# Editing a nanobody against a carboxypeptidase regulatory-like domain

The target was a carboxypeptidase regulatory-like domain-containing protein from a Gammaproteobacteria bacterium.

Target sequence: MFKRFLLIISLISIPSYAQELTSDITGTVSNTAGNNVSNARVVLTYEPTNSETVRVTGANGRFSFGGLKPGGPYTVSVSSADFNSEEVSNVNLVVGDTTRLNFILGSIDEVLLLLREQNV

Starting nanobody, numbered sequentially along the chain: QVQLQESGGGLVQAGGSLRLSCAASGTISSINRMGWYRQAPGKEREFVATITRGGNTFYADSVKGRFTISRDNAKNTVYLQMNSLKPEDTAVYYCAVRVFSKYDPLGIVDYWGQGTQVTVSS

A model of the two together, with the target as the first chain:
């Protein structure tokens, strides 16, 4: 005689890992002098569908995109009034992970060489 | 302001090829992304292809392997090479360019062309 099919106890679900089914992107926008860049426009594009989301940096120069579909590719583009625009393409997100992207923007007359160390 | 001039549409037999062109003029120092979209009668406008400022390309699944997007930065022109055309590719094709602008409340201004008709006969 099988005792109660202990299956009843197994119906207690493990706490949800639904939060691990998405990914995040966070980062900063600063200038070559090391100062935060406020009012930078950060555009996130999920390239397979061309879907876009926009953030604007505040005084701390930070931006965040939560609840993102894992995989990609994504493109993150940044622009501001006083500095050159920059972008990072072919960003692929790992499920349950946070990808950090730090942008350093040059003035309109500066060469934008520092970004390479942050994305490739 | 940015003005877009599209060309290269027309009537073509299934299996044929067309090359669309779109030349951007005006205040163009801040053009970032350029792309192609299409709208068939009675349908919503759909994404076809996009090319980033850095030259990275992305395609809708329906056109992968048949269409190629490219850009000529010296001419501020985007191209769409369309091969192995099918009747379902029949639509008005729109060029679009993205400009970041500090004077725009949303920080993004997208400019659209007038559209060029592509008709693929069976």
């Amino acid at each position: 005689m099988f005792k109660r099919f202990l299956l009843i106890i197994s119906l207690i679900s493990i706490p949800s890992y639904a939060q691990e089914l998405t990914s995040d992107i966070t980062g900063t926008v600063s200038n070559t002098a090391g100062n935060n860049v406020s009012n930078a426009r950060v555009v996130l594009t999920y390239e397979p569908t061309n879907s876009e989301t926009v953030r604007v940096t505040g005084a701390n120069g930070r931006f965040s995109f939560g609840g993102l579909k894992p995989g990609g590719p994504y493109t993150v583009s940044v622009s501001s009034a006083d500095f050159n625009s920059e972008e990072v393409s072919n960003v692929n997100l790992v499920v349950g992970d946070t990808t950090r992207l730090n942008f350093i923007l040059g003035s309109i007359d500066e060469v934008l060489l520092l970004l390479r160390e942050q994305n490739v | 302001q940015v003005q877009l001039q599209e060309s290269g549409g027309g009537l073509v037999q299934a299996g044929g090829s067309l090359r669309l062109s779109c030349a951007a003029s005006g205040t163009i120092s801040s053009i970032n992304r350029m792309g192609w979209y299409r709208q068939a009668p009675g349908k919503e406008r759909e994404f076809v292809a996009t090319i980033t400022r850095g030259g990275n390309t992305f395609y809708a699944d329906s056109v992968k392997g048949r269409f190629t997007i490219s850009r000529d930065n010296a001419k501020n022109t985007v191209y769409l090479q369309m091969n192995s055309l099918k009747p379902e590719d029949t639509a008005v094709y729109y060029c679009a360019v993205r400009v970041f602008s500090k004077y725009d409340p949303l920080g993004i201004v997208d400019y659209w062309g007038q559209g060029t008709q592509v008709t693929v006969s069976s």

All structures, and the effect of every edit, came from computed predictions of the interface rather than from measurement.

## The three loops and their target neighbours

Trial 1 made R53K+L106R+D110H. In CDR2, R53 had hydrogen-bonded to the side chain and backbone of target S85; in CDR3, L106 had grazed target R41, and D110 had no steady partner. The variant scored far above the starting design and became the parent, the base for further edits. K53 lost the bonds to S85, but R106 rested against target V54, H110 hydrogen-bonded to target E52, and the unedited R98 bonded to target T45. Removing a negative charge near E52 plausibly helped, although no edit was tested alone.

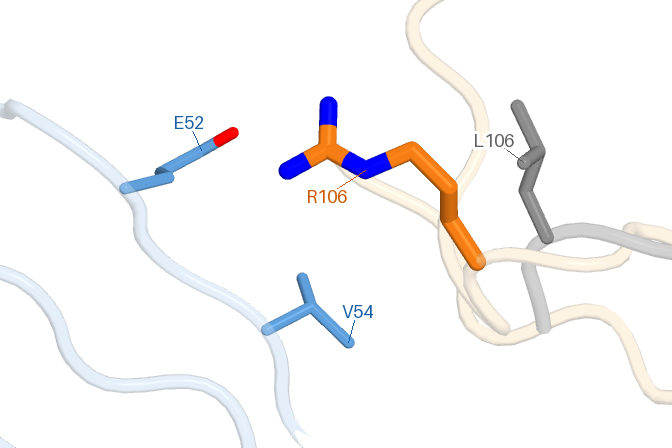
L106R near target E52 and V54, with the old side chain gray, the new one orange and target residues blue. The close-ups each come from a single predicted structure, whose polar contacts are dashed; some don't hold up in repeat predictions, and the text doesn't count them.

Trial 2, R33E+N56K, changed the CDR1 arginine that formed a salt bridge with target E47 and the CDR2 asparagine that hydrogen-bonded to target S89. It was predicted to bind far more weakly than the parent, and no reliable binding position emerged. A likely cause was the charge reversal, which would set two carboxylates side by side, though N56K may have contributed.

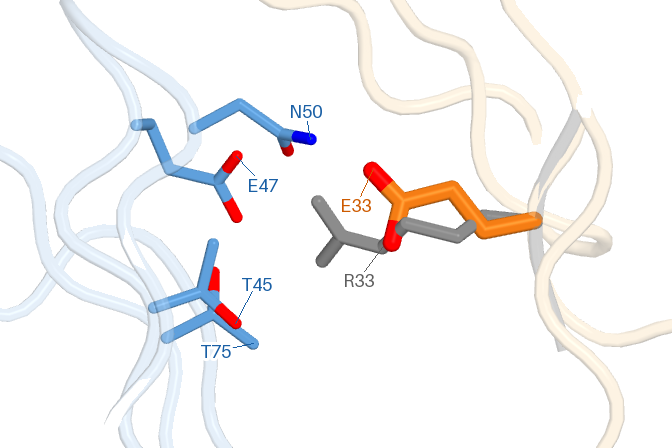
R33E laid onto the parent's pose, near target T45, E47 and N50.

In trial 3, F58D+K102L+D104H replaced a CDR2 ring lying against target E47 and P73, along with CDR3 residues that brushed target A81 and R41, respectively. The design scored far below the parent and could not be placed with confidence. Aspartate at 58 was a reasonable suspect, since it would remove a broad packing surface and bring negative charge toward E47.

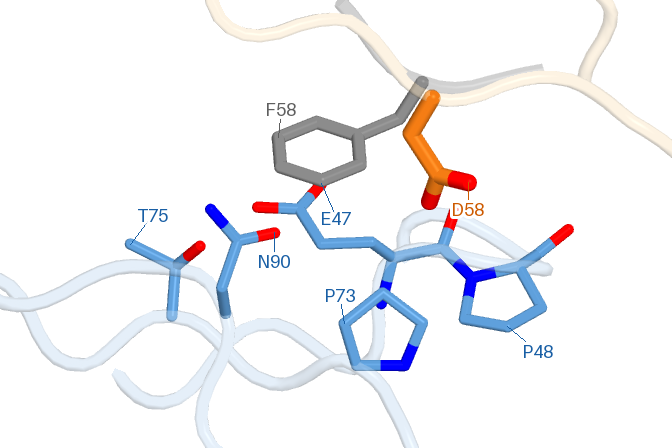
F58D laid onto the parent's pose, beside target E47, P73 and N90.

Trial 4 tested N32H+R106W. N32 in CDR1 had only grazed target E87, while R106 lay against target V54. Predicted binding was weaker than the parent's. H32 made slight contact with target S77, and W106 merely skimmed target R41 and V54. Looser packing at 106 may have outweighed gains elsewhere, including a hydrogen bond from binder T52 to target E87.

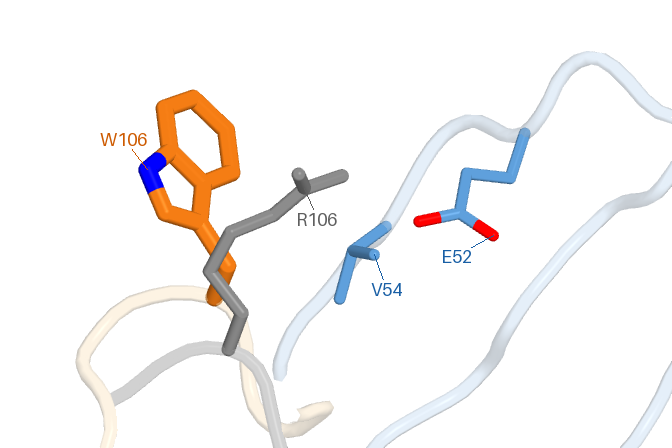
R106W with target E52 and V54.

## The surfaces around target P73 and S79

Trial 5 combined N32K+F58Y+I108V. N32 had lightly touched target E87, F58 had covered target E47 and P73, and I108 in CDR3 had rested on target V43. This variant scored below the parent. Y58 kept the ring's packing and added a hydrogen bond to target N90, V108 still reached V43, and K32 brushed target S85. These contacts did not explain the decline.

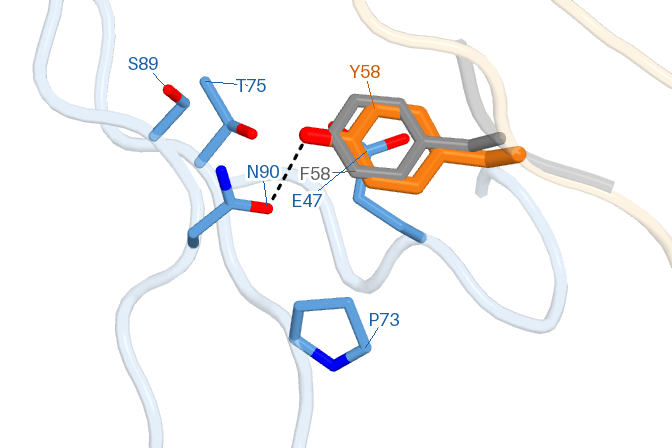
F58Y among target E47, P73 and N90.

Trial 6, F58Y+K102Y, again altered the ring over target E47 and P73, now together with the lysine that grazed target A81. The design was predicted to bind more tightly and became the parent. Y58 again bonded to target N90. Y102 lay across target R41, S79, S80 and A81, hydrogen-bonding to S79 and the backbone of S80, while its own backbone bonded to R41. Binder F100 and S101 also gained contacts with R41. Better seating of CDR3 may have driven the gain, but the two edits were not separated.

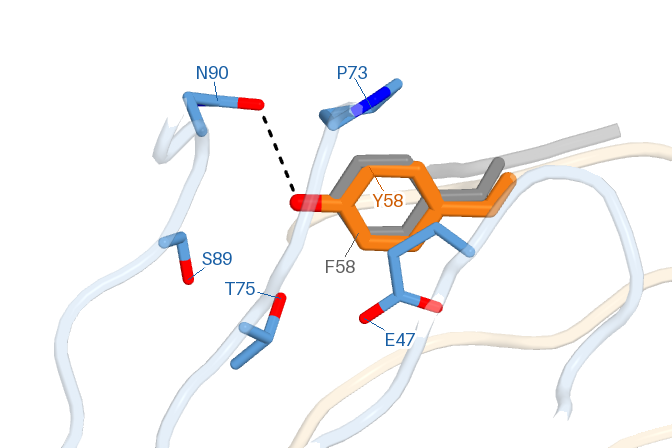
F58Y with target E47, P73, S89 and N90.

Trial 7 introduced Y59F+Y102Q, changing a CDR2 tyrosine that barely reached target P48 and the tyrosine spanning target R41 and S79 to A81. It scored about level with the parent, which was retained. Q102 kept only the backbone bond to R41 and the packing on A81. This suggested that the ring's wider contacts were dispensable as long as the loop's backbone stayed engaged.

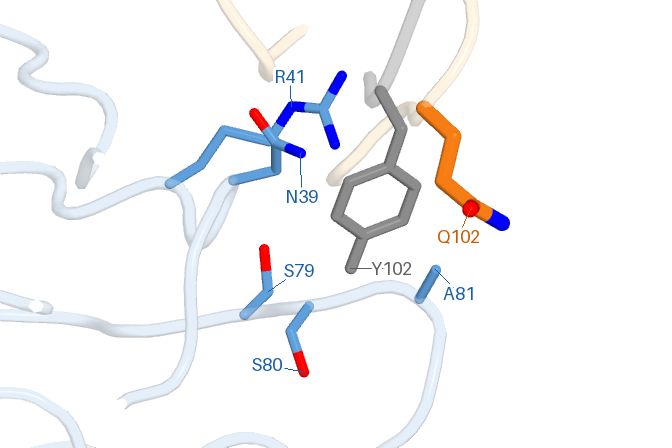
Y102Q beside target R41, S79, S80 and A81.

In trial 8, the edits were T50Q+Y58F+F100Y. Binder T50 in CDR2 had skimmed target E47 and N50, Y58 had contacted target E47, P73 and N90, and F100 in CDR3 had nestled among target R41, V43, S77 and S79. The variant was predicted to bind more weakly. Q50 brushed only N50, F58 kept only E47, and Y100 kept only S79. The added hydroxyl at 100 may have fitted poorly on this partly nonpolar patch, although the other edits could have shared the cost.

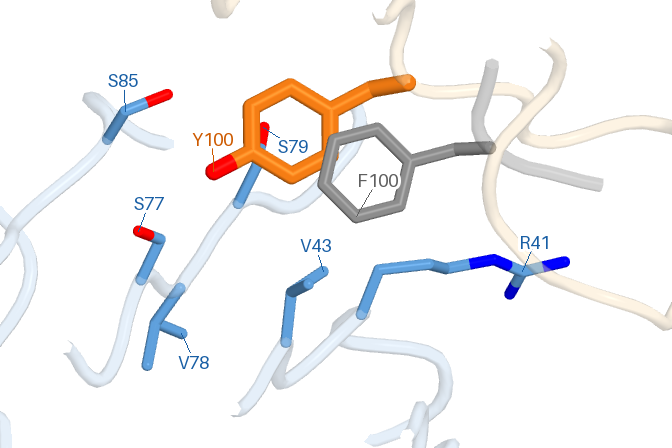
F100Y among target R41, V43, S77 and S79.

## The target glutamates and the neighbouring strands

Trial 9 made R33L+Y59D+Y102S. R33 had lain against target T45 and paired with target E47, Y59 had grazed target P48, and Y102 had spanned target R41 and S79 to A81. The result scored far below the parent, with no dependable model of the complex. Leucine could not preserve the salt bridge, a plausible cause, but two aromatic rings were removed at the same time.

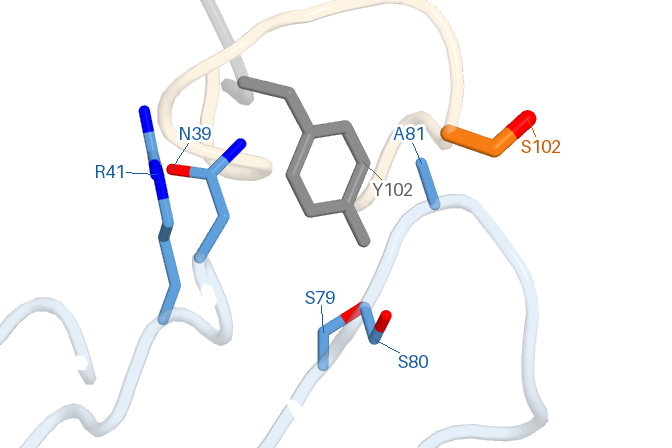
Y102S laid onto the parent's pose, near target R41, S79, S80 and A81.

Trial 10, R33S+N56A+H110R, altered three polar contacts: R33 with target T45 and E47, N56 with target S89, and H110 with target E52. Binding was predicted to be much weaker, and the nanobody's placement was uncertain. Serine lacked arginine's reach and charge, and alanine had no side-chain group for hydrogen bonding. An arginine added in another loop apparently did not compensate.

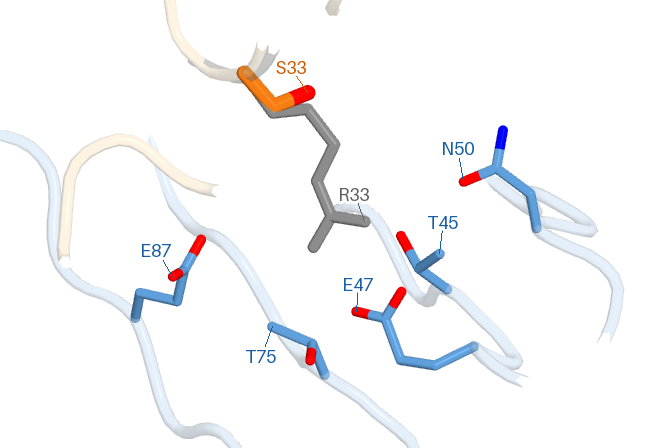
R33S laid onto the parent's pose, beside target T45, E47 and T75.

Trial 11 tested Y58F+Y103N+I108V. Y58 had contacted target E47, P73 and N90; in CDR3, Y103 had brushed target R41, and I108 had rested on target V43, E52 and V54. Predicted binding was essentially unchanged, so the parent stayed. F58 kept its packing without the bond to N90, N103 still brushed R41, and V108 held only V54. Either the lost contacts were worth little, or a new hydrogen bond from binder T52 to target E87 offset them.

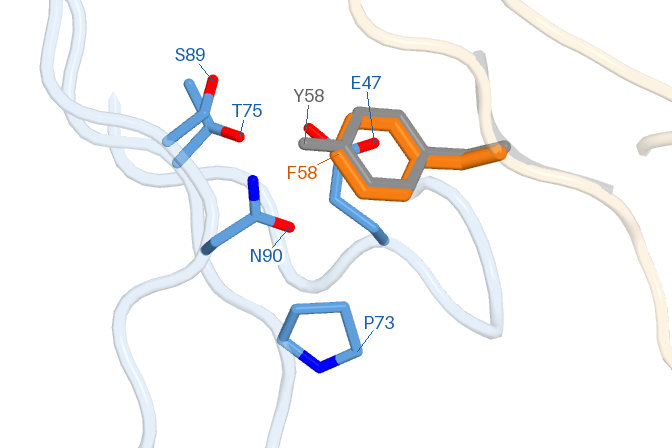
Y58F with target E47, P73 and N90.

For trial 12, N56T+F100V+G107Y changed the partner of target S89, the ring among target R41, V43, S77 and S79, and a CDR3 glycine lightly touching target R41 and V54. The design scored far below the parent and yielded no trustworthy pose. Valine probably could not cover the patch as phenylalanine had, and a bulky residue in place of glycine may have distorted the loop.

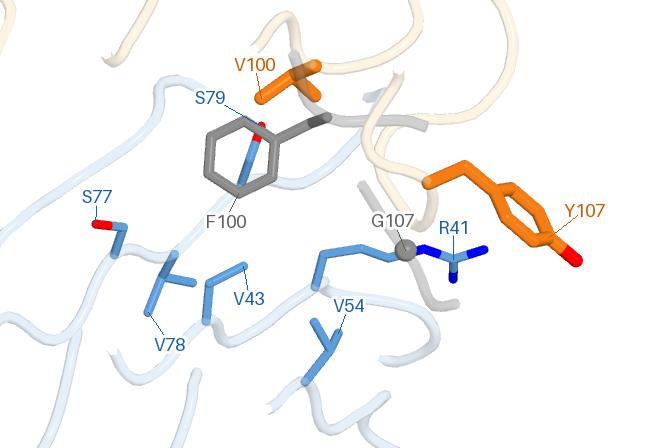
F100V+G107Y laid onto the parent's pose, with target R41, V43, V54 and S79.

Trial 13 combined N56L+R98K+G107V. N56 had bonded to target S89 and G107 had skimmed target R41 and V54, while R98 in CDR3 had made a hydrogen bond to target T45 and a salt bridge with target E52. The variant was predicted to bind far more weakly. K98 kept the salt bridge but lost T45, and L56 only grazed target S89 and N90. The pose shifted, and binder F100 left target S77 and S79. Lysine's more limited hydrogen bonding, the lost bond at 56 or strain from V107 could each have unseated the nanobody.

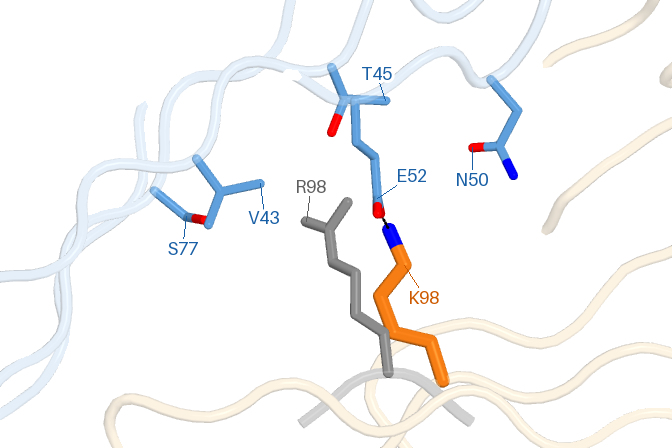
R98K near target T45 and E52.

In trial 14, T50I+R98P replaced the threonine that brushed target E47 and N50 and the arginine linking target T45 and E52. It scored far below the parent, leaving the binding position unresolved. Proline would remove both of the arginine's polar contacts and might also disturb the backbone at the base of CDR3, making it the likelier cause.

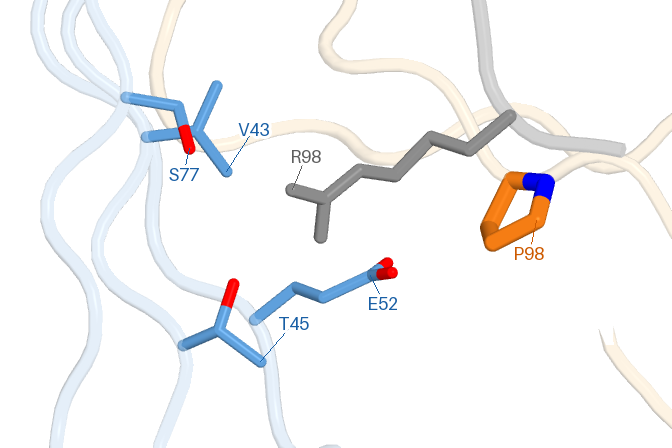
R98P laid onto the parent's pose, with target V43, T45 and E52.

## CDR1 and CDR3 around target R41 and V43

Trial 15 made S30D+N32Y+S101D. In CDR1, S30 had no steady partner and N32 had grazed target S77 and E87; in CDR3, the backbone of S101 had bonded to target R41. The variant scored above the parent and replaced it. Y32 lay on target V43 and hydrogen-bonded to target E52, D30 brushed target S79, and D101 kept the backbone bond. Binder R33, T52 and K53 gained hydrogen bonds to target T45, E87 and S85, respectively, while R98 lost its bond to T45. Tyrosine's ring and hydroxyl plausibly suited the adjacent valine and glutamate, though its contribution was not isolated.

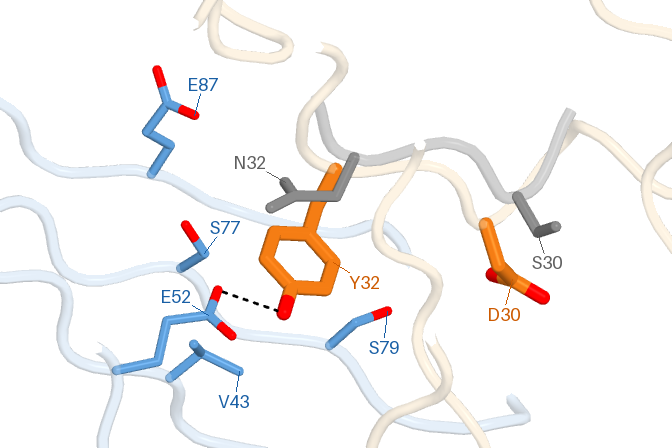
S30D+N32Y with target V43, E52, S77, S79 and E87.

Trial 16, F100L+Y102L+G107D, lay wholly within CDR3. F100 had covered target R41, V43 and S77 to S79, Y102 had contacted target R41 and S79 to A81, and G107 had skimmed target R41 and V54. Predicted binding fell far below the parent's, and no reliable complex emerged. Leucines may have matched this surface less well than flat rings, and aspartate may have restricted a bend that glycine allowed.

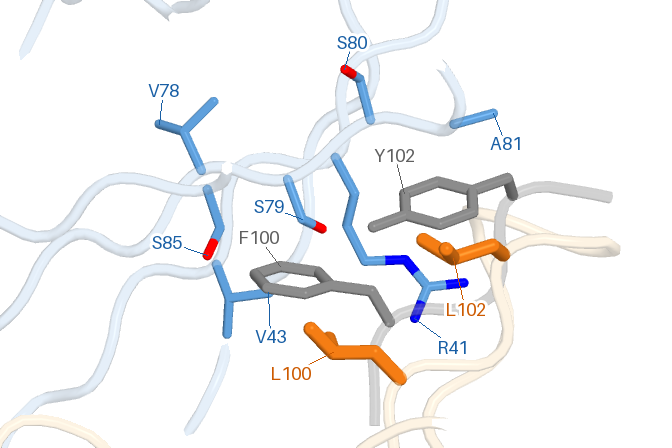
F100L+Y102L among target R41, V43, S79 and A81.

Trial 17 tested R33S+K53L+Y102L. R33 had engaged target T45 and E47, K53 had bonded to target S85, and Y102 had contacted target R41 and S79 to A81. The design scored far below the parent and could not be positioned confidently. As with the other variants lacking R33, loss of the salt bridge was a likely contributor.

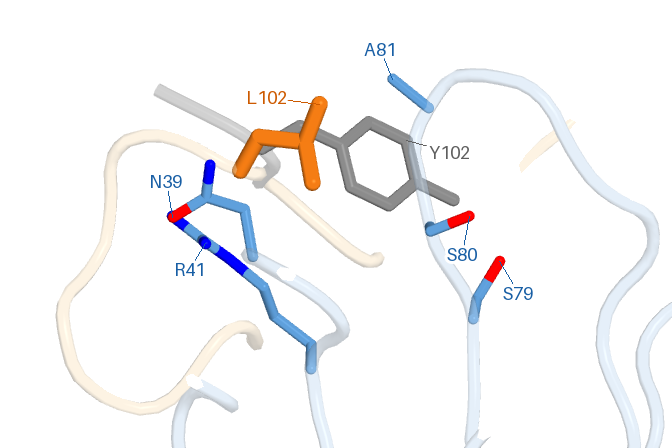
Y102L laid onto the parent's pose, beside target R41, S79, S80 and A81.

## The interface as a whole

The best design came from trial 15 and was predicted to bind far more tightly than the start, with a confidently modelled interface. It carried S30D+N32Y+R53K+F58Y+S101D+K102Y+L106R+D110H.

Final sequence: QVQLQESGGGLVQAGGSLRLSCAASGTISDIYRMGWYRQAPGKEREFVATITKGGNTYYADSVKGRFTISRDNAKNTVYLQMNSLKPEDTAVYYCAVRVFDYYDPRGIVHYWGQGTQVTVSS

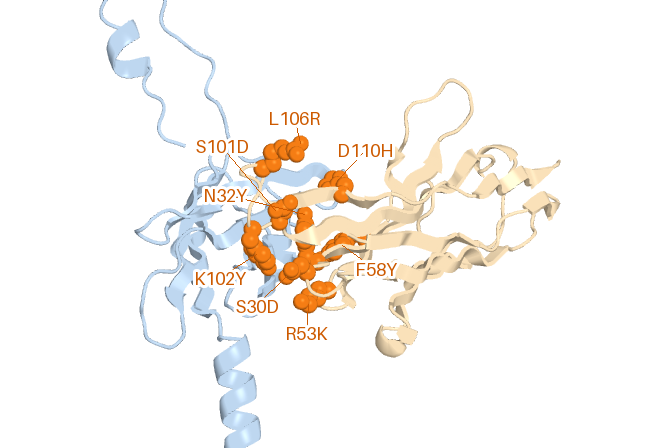
The final complex, with the target pale blue, the binder pale orange and side chains that differ from the start as orange spheres.

Because edits always came in groups, the preferences at single positions remained inferences. The predictions favored arginines at binder positions 33 and 98, paired with target E47 and E52, and further hydrogen bonds to E52 from binder Y32 and H110. They also favored aromatic packing: phenylalanine at 100 between target V43 and S79, tyrosine at 32 on V43, and either ring at 58 over target E47 and P73.

Polar binder residues T52, K53 and N56 suited target E87, S85 and S89, while framework Y37 and F47 met target N50. The CDR3 backbone held target R41, with tyrosine or glutamine tolerated at 102. The predictions disfavored combinations that replaced binder R33, N56, R98, F100 or G107, or that placed an acidic side chain at 58 or 110, beside the target's glutamates.